The target is a GAF domain-containing protein from bacteria. GAF domains are small regulatory modules, many of which sense small molecules. The binder is a single chain of 70 residues that folds into helices. The structures and the binding outcomes described here all come from a structure prediction model, and none of them has been measured in a laboratory.

Target sequence: MSAPIHRLSVDELVPMVRSVLQTETDMIANMANIAALLFETLPQINWAGFYLWKEADRQLVLGPFQGRLACTRIPLGRGVCGTVAQNRETLVVPDVHAFPGHIACDAASESEIVLPVVARGALVGVLDIDSPVKDRFSDADRTRLKEVVSLLVATLEG
Starting binder sequence: SELMDKLEKVYVEYMGTEPAREDLRRAKKEARRALGLKNDEEVAELLKNPVFRRFFVVLARGFARKRARQ

The site lies near the start of the target chain. It combines a loop, from Ser2 to Leu8, with helical surface from Glu12 to Gln22 and from Asn33 to Thr41, plus the loop residues Thr23 and Glu24. Leu8, Pro15, Met16, Val20 and Leu37 make it greasy in the middle, while Glu12, Glu24 and Glu40 add negative charge.

The starting binder meets this site with helix 2, helix 3, the loop after it, and helix 4. On helix 4, Val51, Phe55, Val58, Leu59 and Phe63 face the greasy surface, Arg54 forms a salt bridge with the target's Glu40, and Arg65 forms one with Glu24. On helix 2, Leu35 reaches Leu8, Glu12 and Met16. This design is the first reference. Each variant is compared with the reference of the moment and replaces it only if predicted to bind better.

Problem: Does the valine 51 to leucine variant bind the target less well than the reference?
Solution: No, it is predicted to bind better. Position 51 is on helix 4, where the binder's valine rests against the target's Leu8 and Glu40. Leucine keeps both contacts and adds Met16. The likely reason is size: a longer greasy side chain covers more of a greasy patch. The swap is kept, and Leu51 joins the reference.

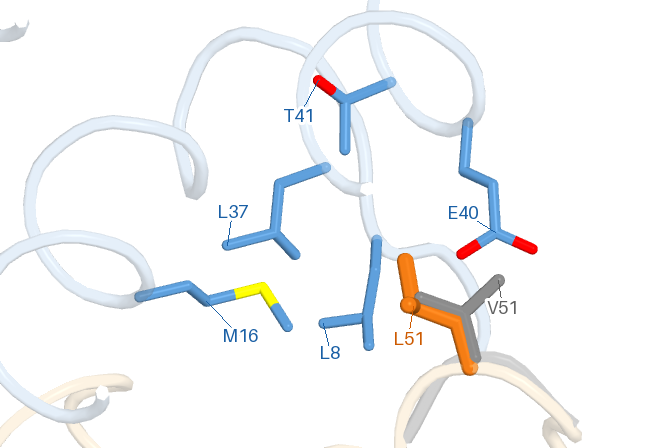
Close-up of valine 51 to leucine, with the old side chain in gray, the new one in orange, and the target's Leu8, Met16, Leu37, Glu40 and Thr41 in blue. In every panel, a dashed line is a polar contact in that particular model; the text follows the consensus of the predictions, so the two can differ.

Problem: Two swaps on helix 4 are made together, leucine 51 to phenylalanine and phenylalanine 55 to leucine. What's the verdict?
Solution: Unfavourable, with much weaker predicted binding. Phe51 still touches the target's Leu8 and Glu40 and gains Ala36 and Leu37, but loses Met16. Leu55 keeps only Met16, where Phe55 also covered Ser19 and Val20. One plausible reason is that leucine is too small to span the surface the ring covered at 55. The two swaps aren't separated, so neither can be blamed alone. The reference stays.

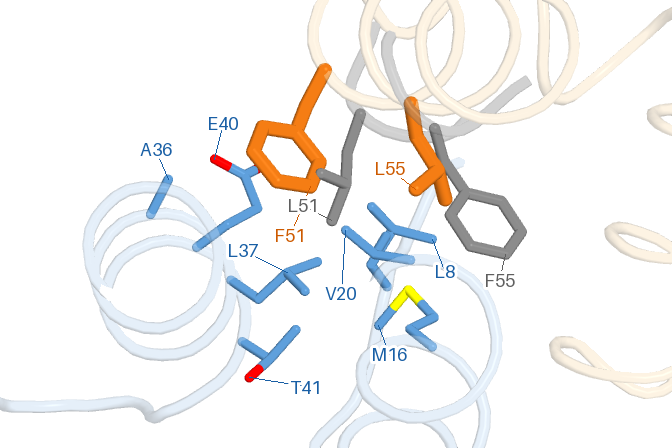
Close-up of leucine 51 to phenylalanine and phenylalanine 55 to leucine, with the target's Leu8, Met16, Val20, Ala36, Leu37, Glu40 and Thr41.

Problem: Rank glutamate 45 to leucine against the reference: which binds the target more strongly?
Solution: Neither; the prediction puts them about level. Position 45 is on helix 3, where the binder's glutamate only grazes the target's His6. Leucine settles against His6 more firmly, yet this brings no predicted gain. Perhaps one added contact at the rim of the site counts for little. The swap is not kept.

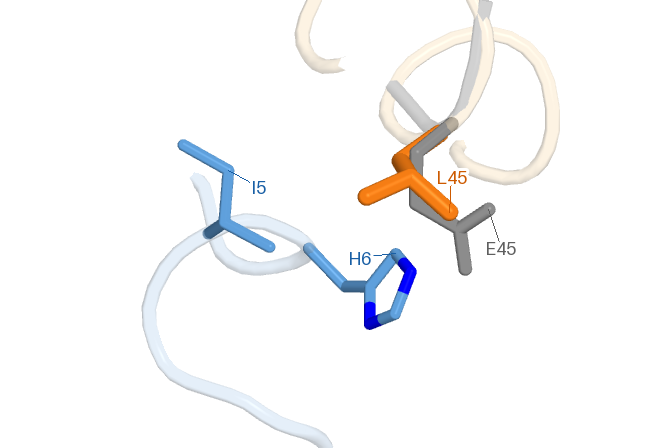
Close-up of glutamate 45 to leucine, with the target's Ile5 and His6.

Problem: Is the variant combining asparagine 49 to aspartate with phenylalanine 55 to tyrosine worth pursuing for binding?
Solution: Yes, it is predicted to bind better. Position 49 is in the loop before helix 4. Asn49's side chain hydrogen-bonds to the backbone of the target's His6 and touches Leu8; Asp49's bonds to the backbone of Leu8 instead and rests against Arg7. An acid beside a basic arginine is a reasonable match. On helix 4, Tyr55 keeps Met16, Ser19 and Val20 and adds a hydrogen bond to Ser19, while the binder's Glu30 loses its own bond to Ser19. The gain belongs to the pair, and both swaps enter the reference.

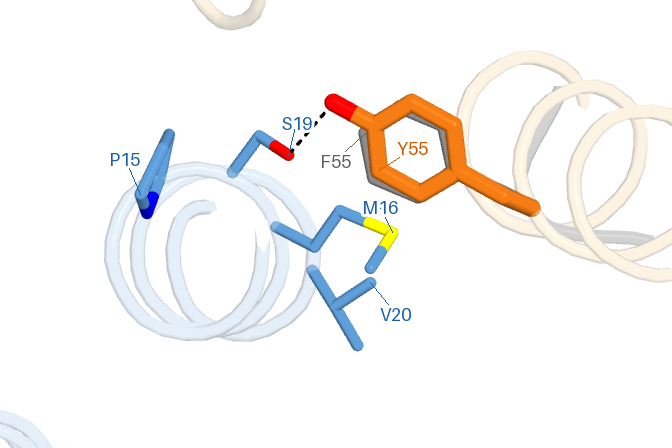
Close-up of phenylalanine 55 to tyrosine, with the target's Pro15, Met16, Ser19 and Val20.

Problem: Does combining leucine 51 to phenylalanine with glycine 62 to threonine help or hurt?
Solution: It hurts, and the predicted loss is large. In the reference, Leu51 touches the target's Leu8 and Glu40, and Gly62, further along helix 4, just brushes Thr23. In the variant the model can't place either new side chain reliably, so there are no contacts to compare. Both replacements are bulkier, and crowding may be the problem, but the shares of Phe51 and Thr62 stay unknown. The reference is unchanged.

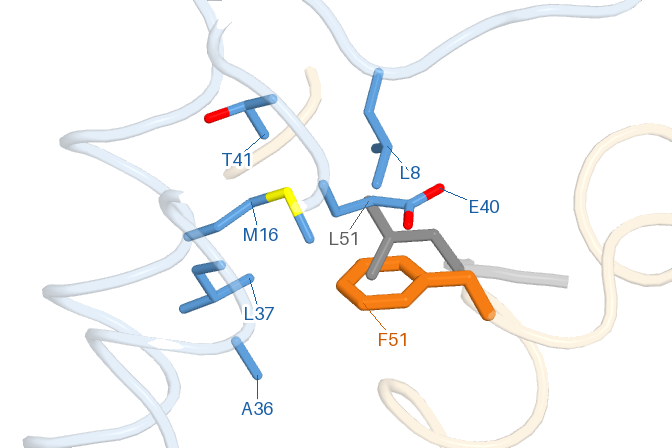
Close-up of leucine 51 to phenylalanine, with the target's Leu8, Met16, Ala36, Leu37, Glu40 and Thr41.

Problem: What do phenylalanine 52 to tyrosine and arginine 65 to threonine, made together, do to the strength of the complex?
Solution: They weaken it greatly, by prediction. Tyr52 actually touches more of the target than Phe52 does, adding His6, Glu12 and Met16 to Leu8, with a hydrogen bond to Glu12. At the other end of helix 4, however, Thr65 has no lasting contact, whereas Arg65 forms a salt bridge with Glu24 and a hydrogen bond to the backbone of Thr23. Losing that positive charge is a likely part of the cost, though the pair doesn't isolate it. Neither swap is kept.

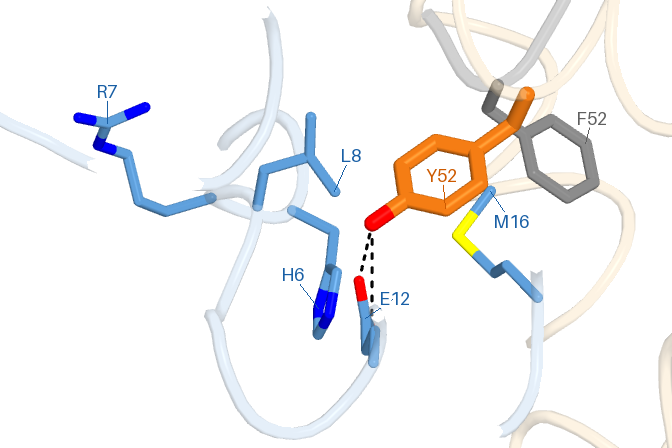
Close-up of phenylalanine 52 to tyrosine, with the target's His6, Arg7, Leu8, Glu12 and Met16.

Problem: Does the lysine 66 to arginine variant bind the target less well than the reference?
Solution: No, it is predicted to bind about as well. Lys66, late in helix 4, only skims the target's Thr23. Arg66 forms a hydrogen bond to the backbone of Gln22, but the predicted strength hardly moves. The positive charge is the same in both, which may be why so little changes. The reference keeps its lysine.

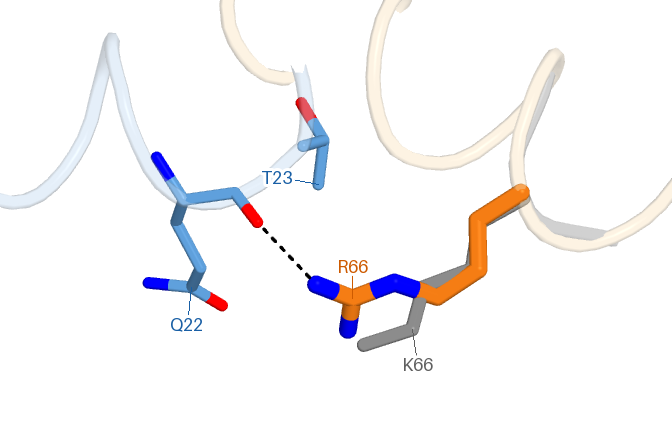
Close-up of lysine 66 to arginine, with the target's Gln22 and Thr23.

Problem: Tyrosine 55 goes back to phenylalanine, and arginine 69 changes to alanine. What's the verdict on this variant?
Solution: Neutral: predicted binding is about the same. Phe55 still covers the target's Met16, Ser19 and Val20 but gives up the hydrogen bond to Ser19, which the binder's Glu30 now makes instead. That exchange may explain the small effect. Residue 69, near the end of the chain, has no lasting contact with the target before or after. Tyr55 and Arg69 remain in the reference.

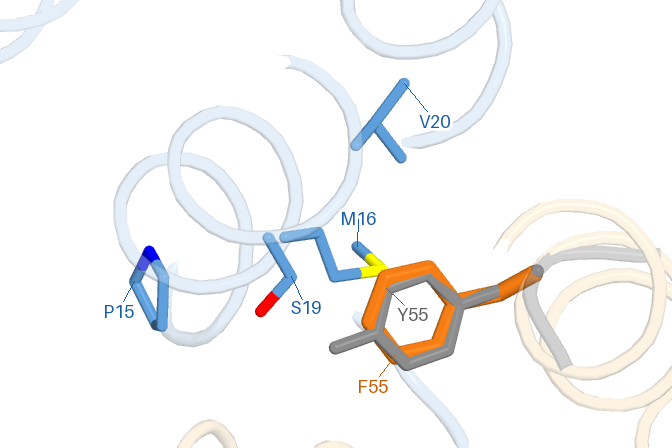
Close-up of tyrosine 55 to phenylalanine, with the target's Pro15, Met16, Ser19 and Val20.

Problem: Rank the variant carrying aspartate 49 to glutamate and leucine 51 to glutamate against the reference: which binds the target more strongly?
Solution: The reference does, by a wide predicted margin. Glu49 only grazes the target's Ile5, losing Asp49's contact with Arg7 and its hydrogen bond to the backbone of Leu8. Glu51 gives up Leu8 and keeps only Glu40. A negative side chain against a negative residue is a poor match, and this probably contributes. Nearby, the binder's Leu46 and Phe52 also lose contacts with Leu8. The two swaps can't be told apart, and neither is kept.

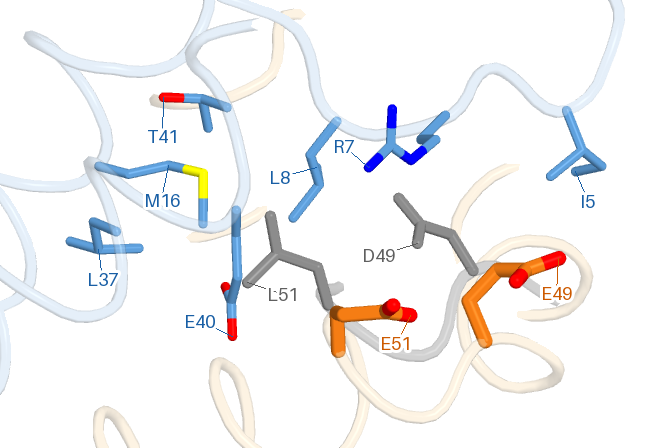
Close-up of leucine 51 to glutamate and aspartate 49 to glutamate, with the target's Ile5, Arg7, Leu8, Met16, Leu37, Glu40 and Thr41.

Problem: Is the glutamate 18 to proline variant worth pursuing for binding?
Solution: Not for binding; the prediction is about unchanged. Residue 18 is in a binder loop and has no lasting contact with the target as glutamate or as proline. With nothing at the interface to gain or lose, a flat result is unsurprising. The reference keeps Glu18.

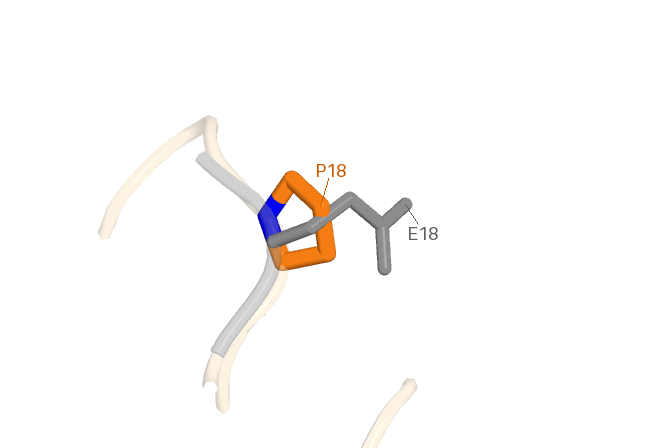
Close-up of glutamate 18 to proline, with no target residue close enough to be drawn.

Problem: Does phenylalanine 52 to tryptophan help or hurt?
Solution: It hurts, with a large predicted loss. In the reference, Phe52 lies against the target's Leu8 from helix 4. The model finds no dependable placement for Trp52, so its contacts can't be read. Tryptophan is aromatic too, so its greater size is the likelier difficulty. Here the swap stands alone, and the loss is its own. Phe52 stays.

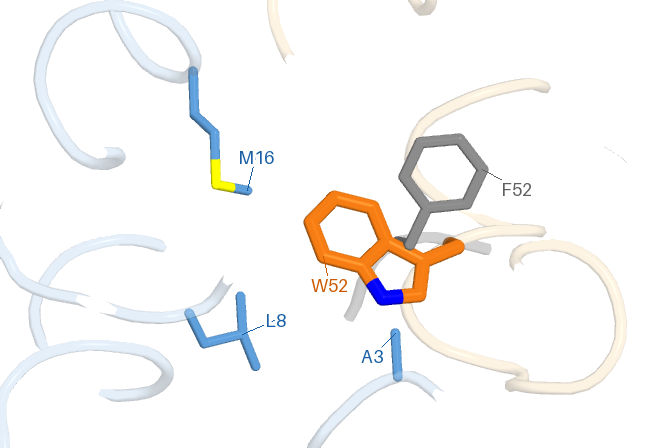
Close-up of phenylalanine 52 to tryptophan, with the target's Ala3, Leu8 and Met16.

Problem: What does alanine 20 to glycine do to the strength of the complex?
Solution: Nothing notable, by prediction. Residue 20 is in the same binder loop as Glu18, and neither alanine nor glycine there has a lasting contact with the target. A small change away from the interface would be expected to matter little. The reference keeps Ala20.

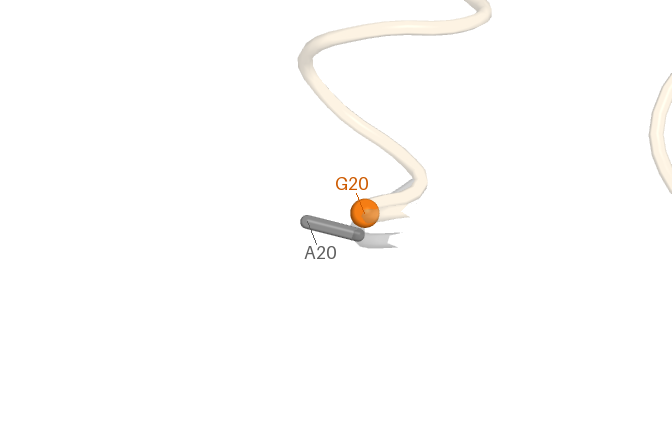
Close-up of alanine 20 to glycine, with no target residue close enough to be drawn.

Problem: Does the variant with leucine 46 to proline and arginine 54 to glutamine bind the target less well than the reference?
Solution: Yes, far less well, according to the prediction. Leu46, on helix 3, touches the target's Ile5, His6, Arg7 and Leu8, and Arg54, on helix 4, holds its salt bridge with Glu40. Neither replacement is placed with confidence. Proline tends to disrupt helices and glutamine carries no charge, so either could be responsible. The reference stands.

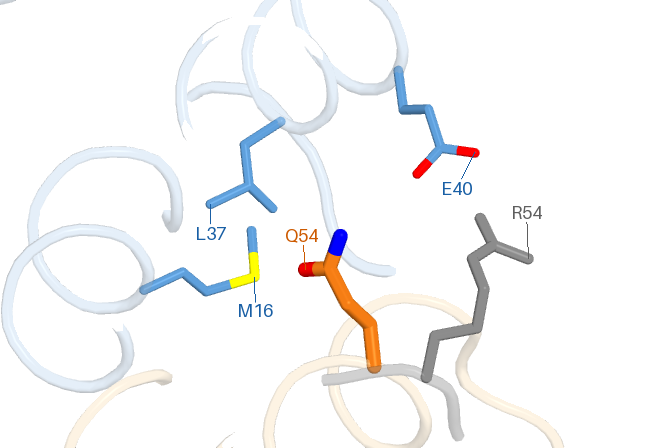
Close-up of arginine 54 to glutamine, the variant laid onto the earlier design's pose, with the target's Met16, Leu37 and Glu40.

Problem: Three swaps are made together: glutamate 45 to isoleucine, leucine 46 to valine and lysine 66 to arginine. What's the verdict?
Solution: Favourable: binding is predicted to improve. Ile45 rests against the target's Pro4 and His6, where Glu45 has no lasting contact. Val46 keeps Ile5 and Leu8 but lets go of His6 and Arg7. Arg66 lies against Thr23, which Lys66 only brushed. A greasy side chain at 45 suits Pro4, which may help, but the credit belongs to the trio. All three swaps join the reference.

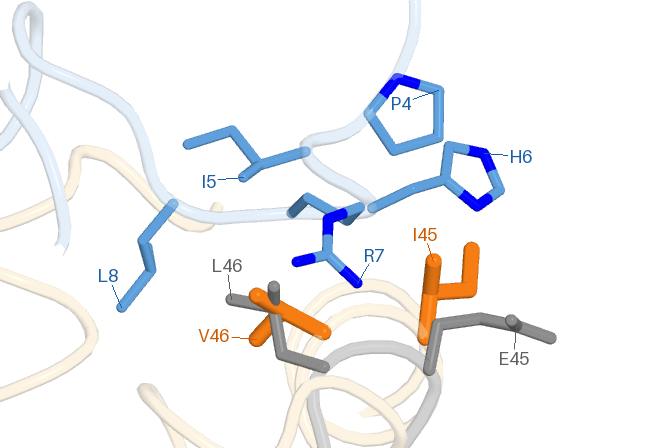
Close-up of leucine 46 to valine and glutamate 45 to isoleucine, with the target's Pro4, Ile5, His6, Arg7 and Leu8.

Problem: Rank the variant with leucine 35 to tryptophan and leucine 59 to tyrosine against the reference: which binds the target more strongly?
Solution: The reference, by a large predicted margin. Leu35, on helix 2, rests against the target's Glu12, and Leu59, on helix 4, against Ser19 and Val20. Neither new aromatic side chain gets a trustworthy position. Both are much larger than leucine, so a poor fit is plausible, but the swaps aren't separated. Both leucines stay.

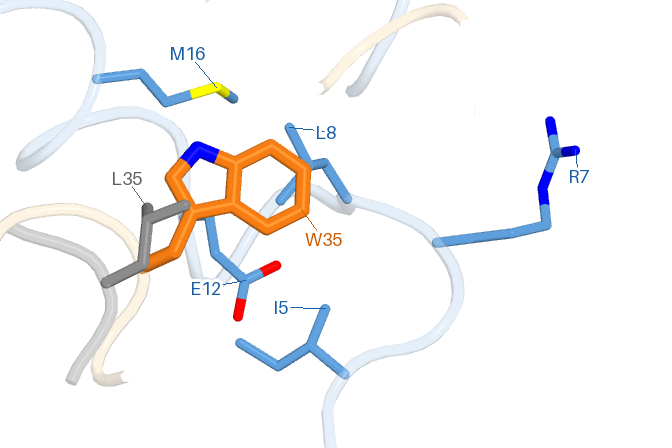
Close-up of leucine 35 to tryptophan, the variant laid onto the earlier design's pose, with the target's Ile5, Arg7, Leu8, Glu12 and Met16.

Problem: Is the leucine 35 to methionine variant worth pursuing for binding?
Solution: No, it is predicted to bind far worse. Met35 trades the target's Glu12 for Leu8, and the binder's Leu51 picks up Met16. On paper that looks harmless, and the contacts don't explain so large a loss. The swap is alone, though, so the sensitivity belongs to position 35. Leu35 stays.

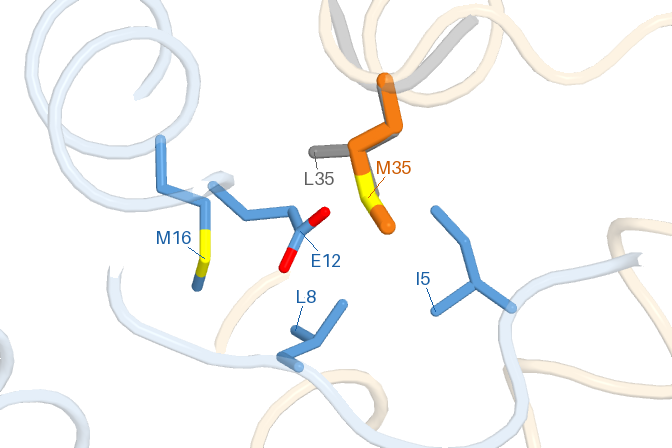
Close-up of leucine 35 to methionine, with the target's Ile5, Leu8, Glu12 and Met16.

Problem: Does combining alanine 34 to leucine, isoleucine 45 to valine and arginine 54 to phenylalanine help or hurt?
Solution: It hurts, again with a large predicted loss. In the reference, Ala34 touches the target's Pro15, Ile45 touches Pro4 and His6, and Arg54 pairs with Glu40. None of the three new side chains is placed reliably. Phenylalanine can't replace the positive charge facing Glu40, a likely contributor, but the trio doesn't isolate it. The reference is unchanged.

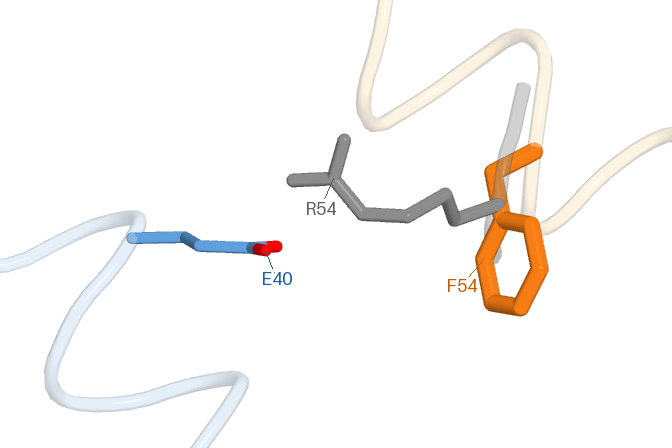
Close-up of arginine 54 to phenylalanine, with the target's Glu40.

The best design overall is therefore the starting binder with Ile45, Val46, Asp49, Leu51, Tyr55 and Arg66. It is predicted to bind far better than the start, and its modelled interface is confident.

Final binder sequence: SELMDKLEKVYVEYMGTEPAREDLRRAKKEARRALGLKNDEEVAIVLKDPLFRRYFVVLARGFARRRARQ

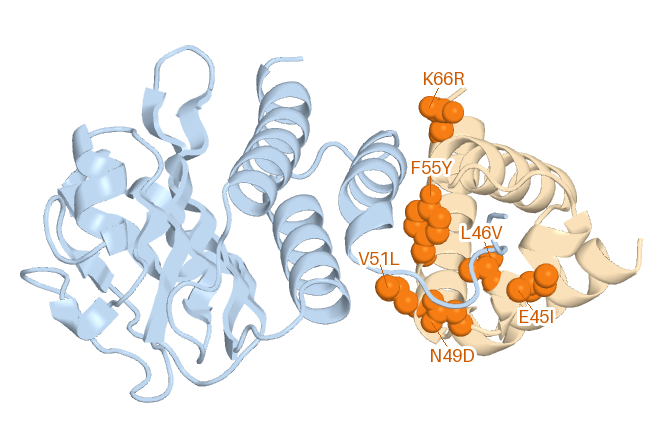
The whole final complex, with the target in pale blue, the binder in pale orange, and the side chains that differ from the start as orange spheres.

What does this target want from a binder? The predictions favor a helix 4 that is greasy in the middle and positive where the target is acidic. Position 51 wants leucine: it beats valine on its own, while phenylalanine and glutamate appear only in combinations that lose badly. Position 52 wants phenylalanine; tryptophan alone is costly, and tyrosine fails in company with the loss of Arg65. Position 55 suits a broad aromatic ring, with tyrosine and phenylalanine looking close to interchangeable. Arginine belongs at 54, facing Glu40, and at 65, facing Glu24, though each was replaced only alongside other swaps.

On helix 2, leucine 35 is worth leaving alone, since even methionine is costly. In the loop, aspartate 49 sits well by Arg7 and Leu8, and on helix 3 a greasy residue at 45 is tolerated and may help; both gains came in combinations. Arginine or lysine serves at 66. What the predictions advise against is oversized aromatics at 52 and, less certainly, at 35, negative charge near Glu40, and proline within helix 3. Loop positions 18 and 20 don't touch the target, and changing them does little for predicted binding.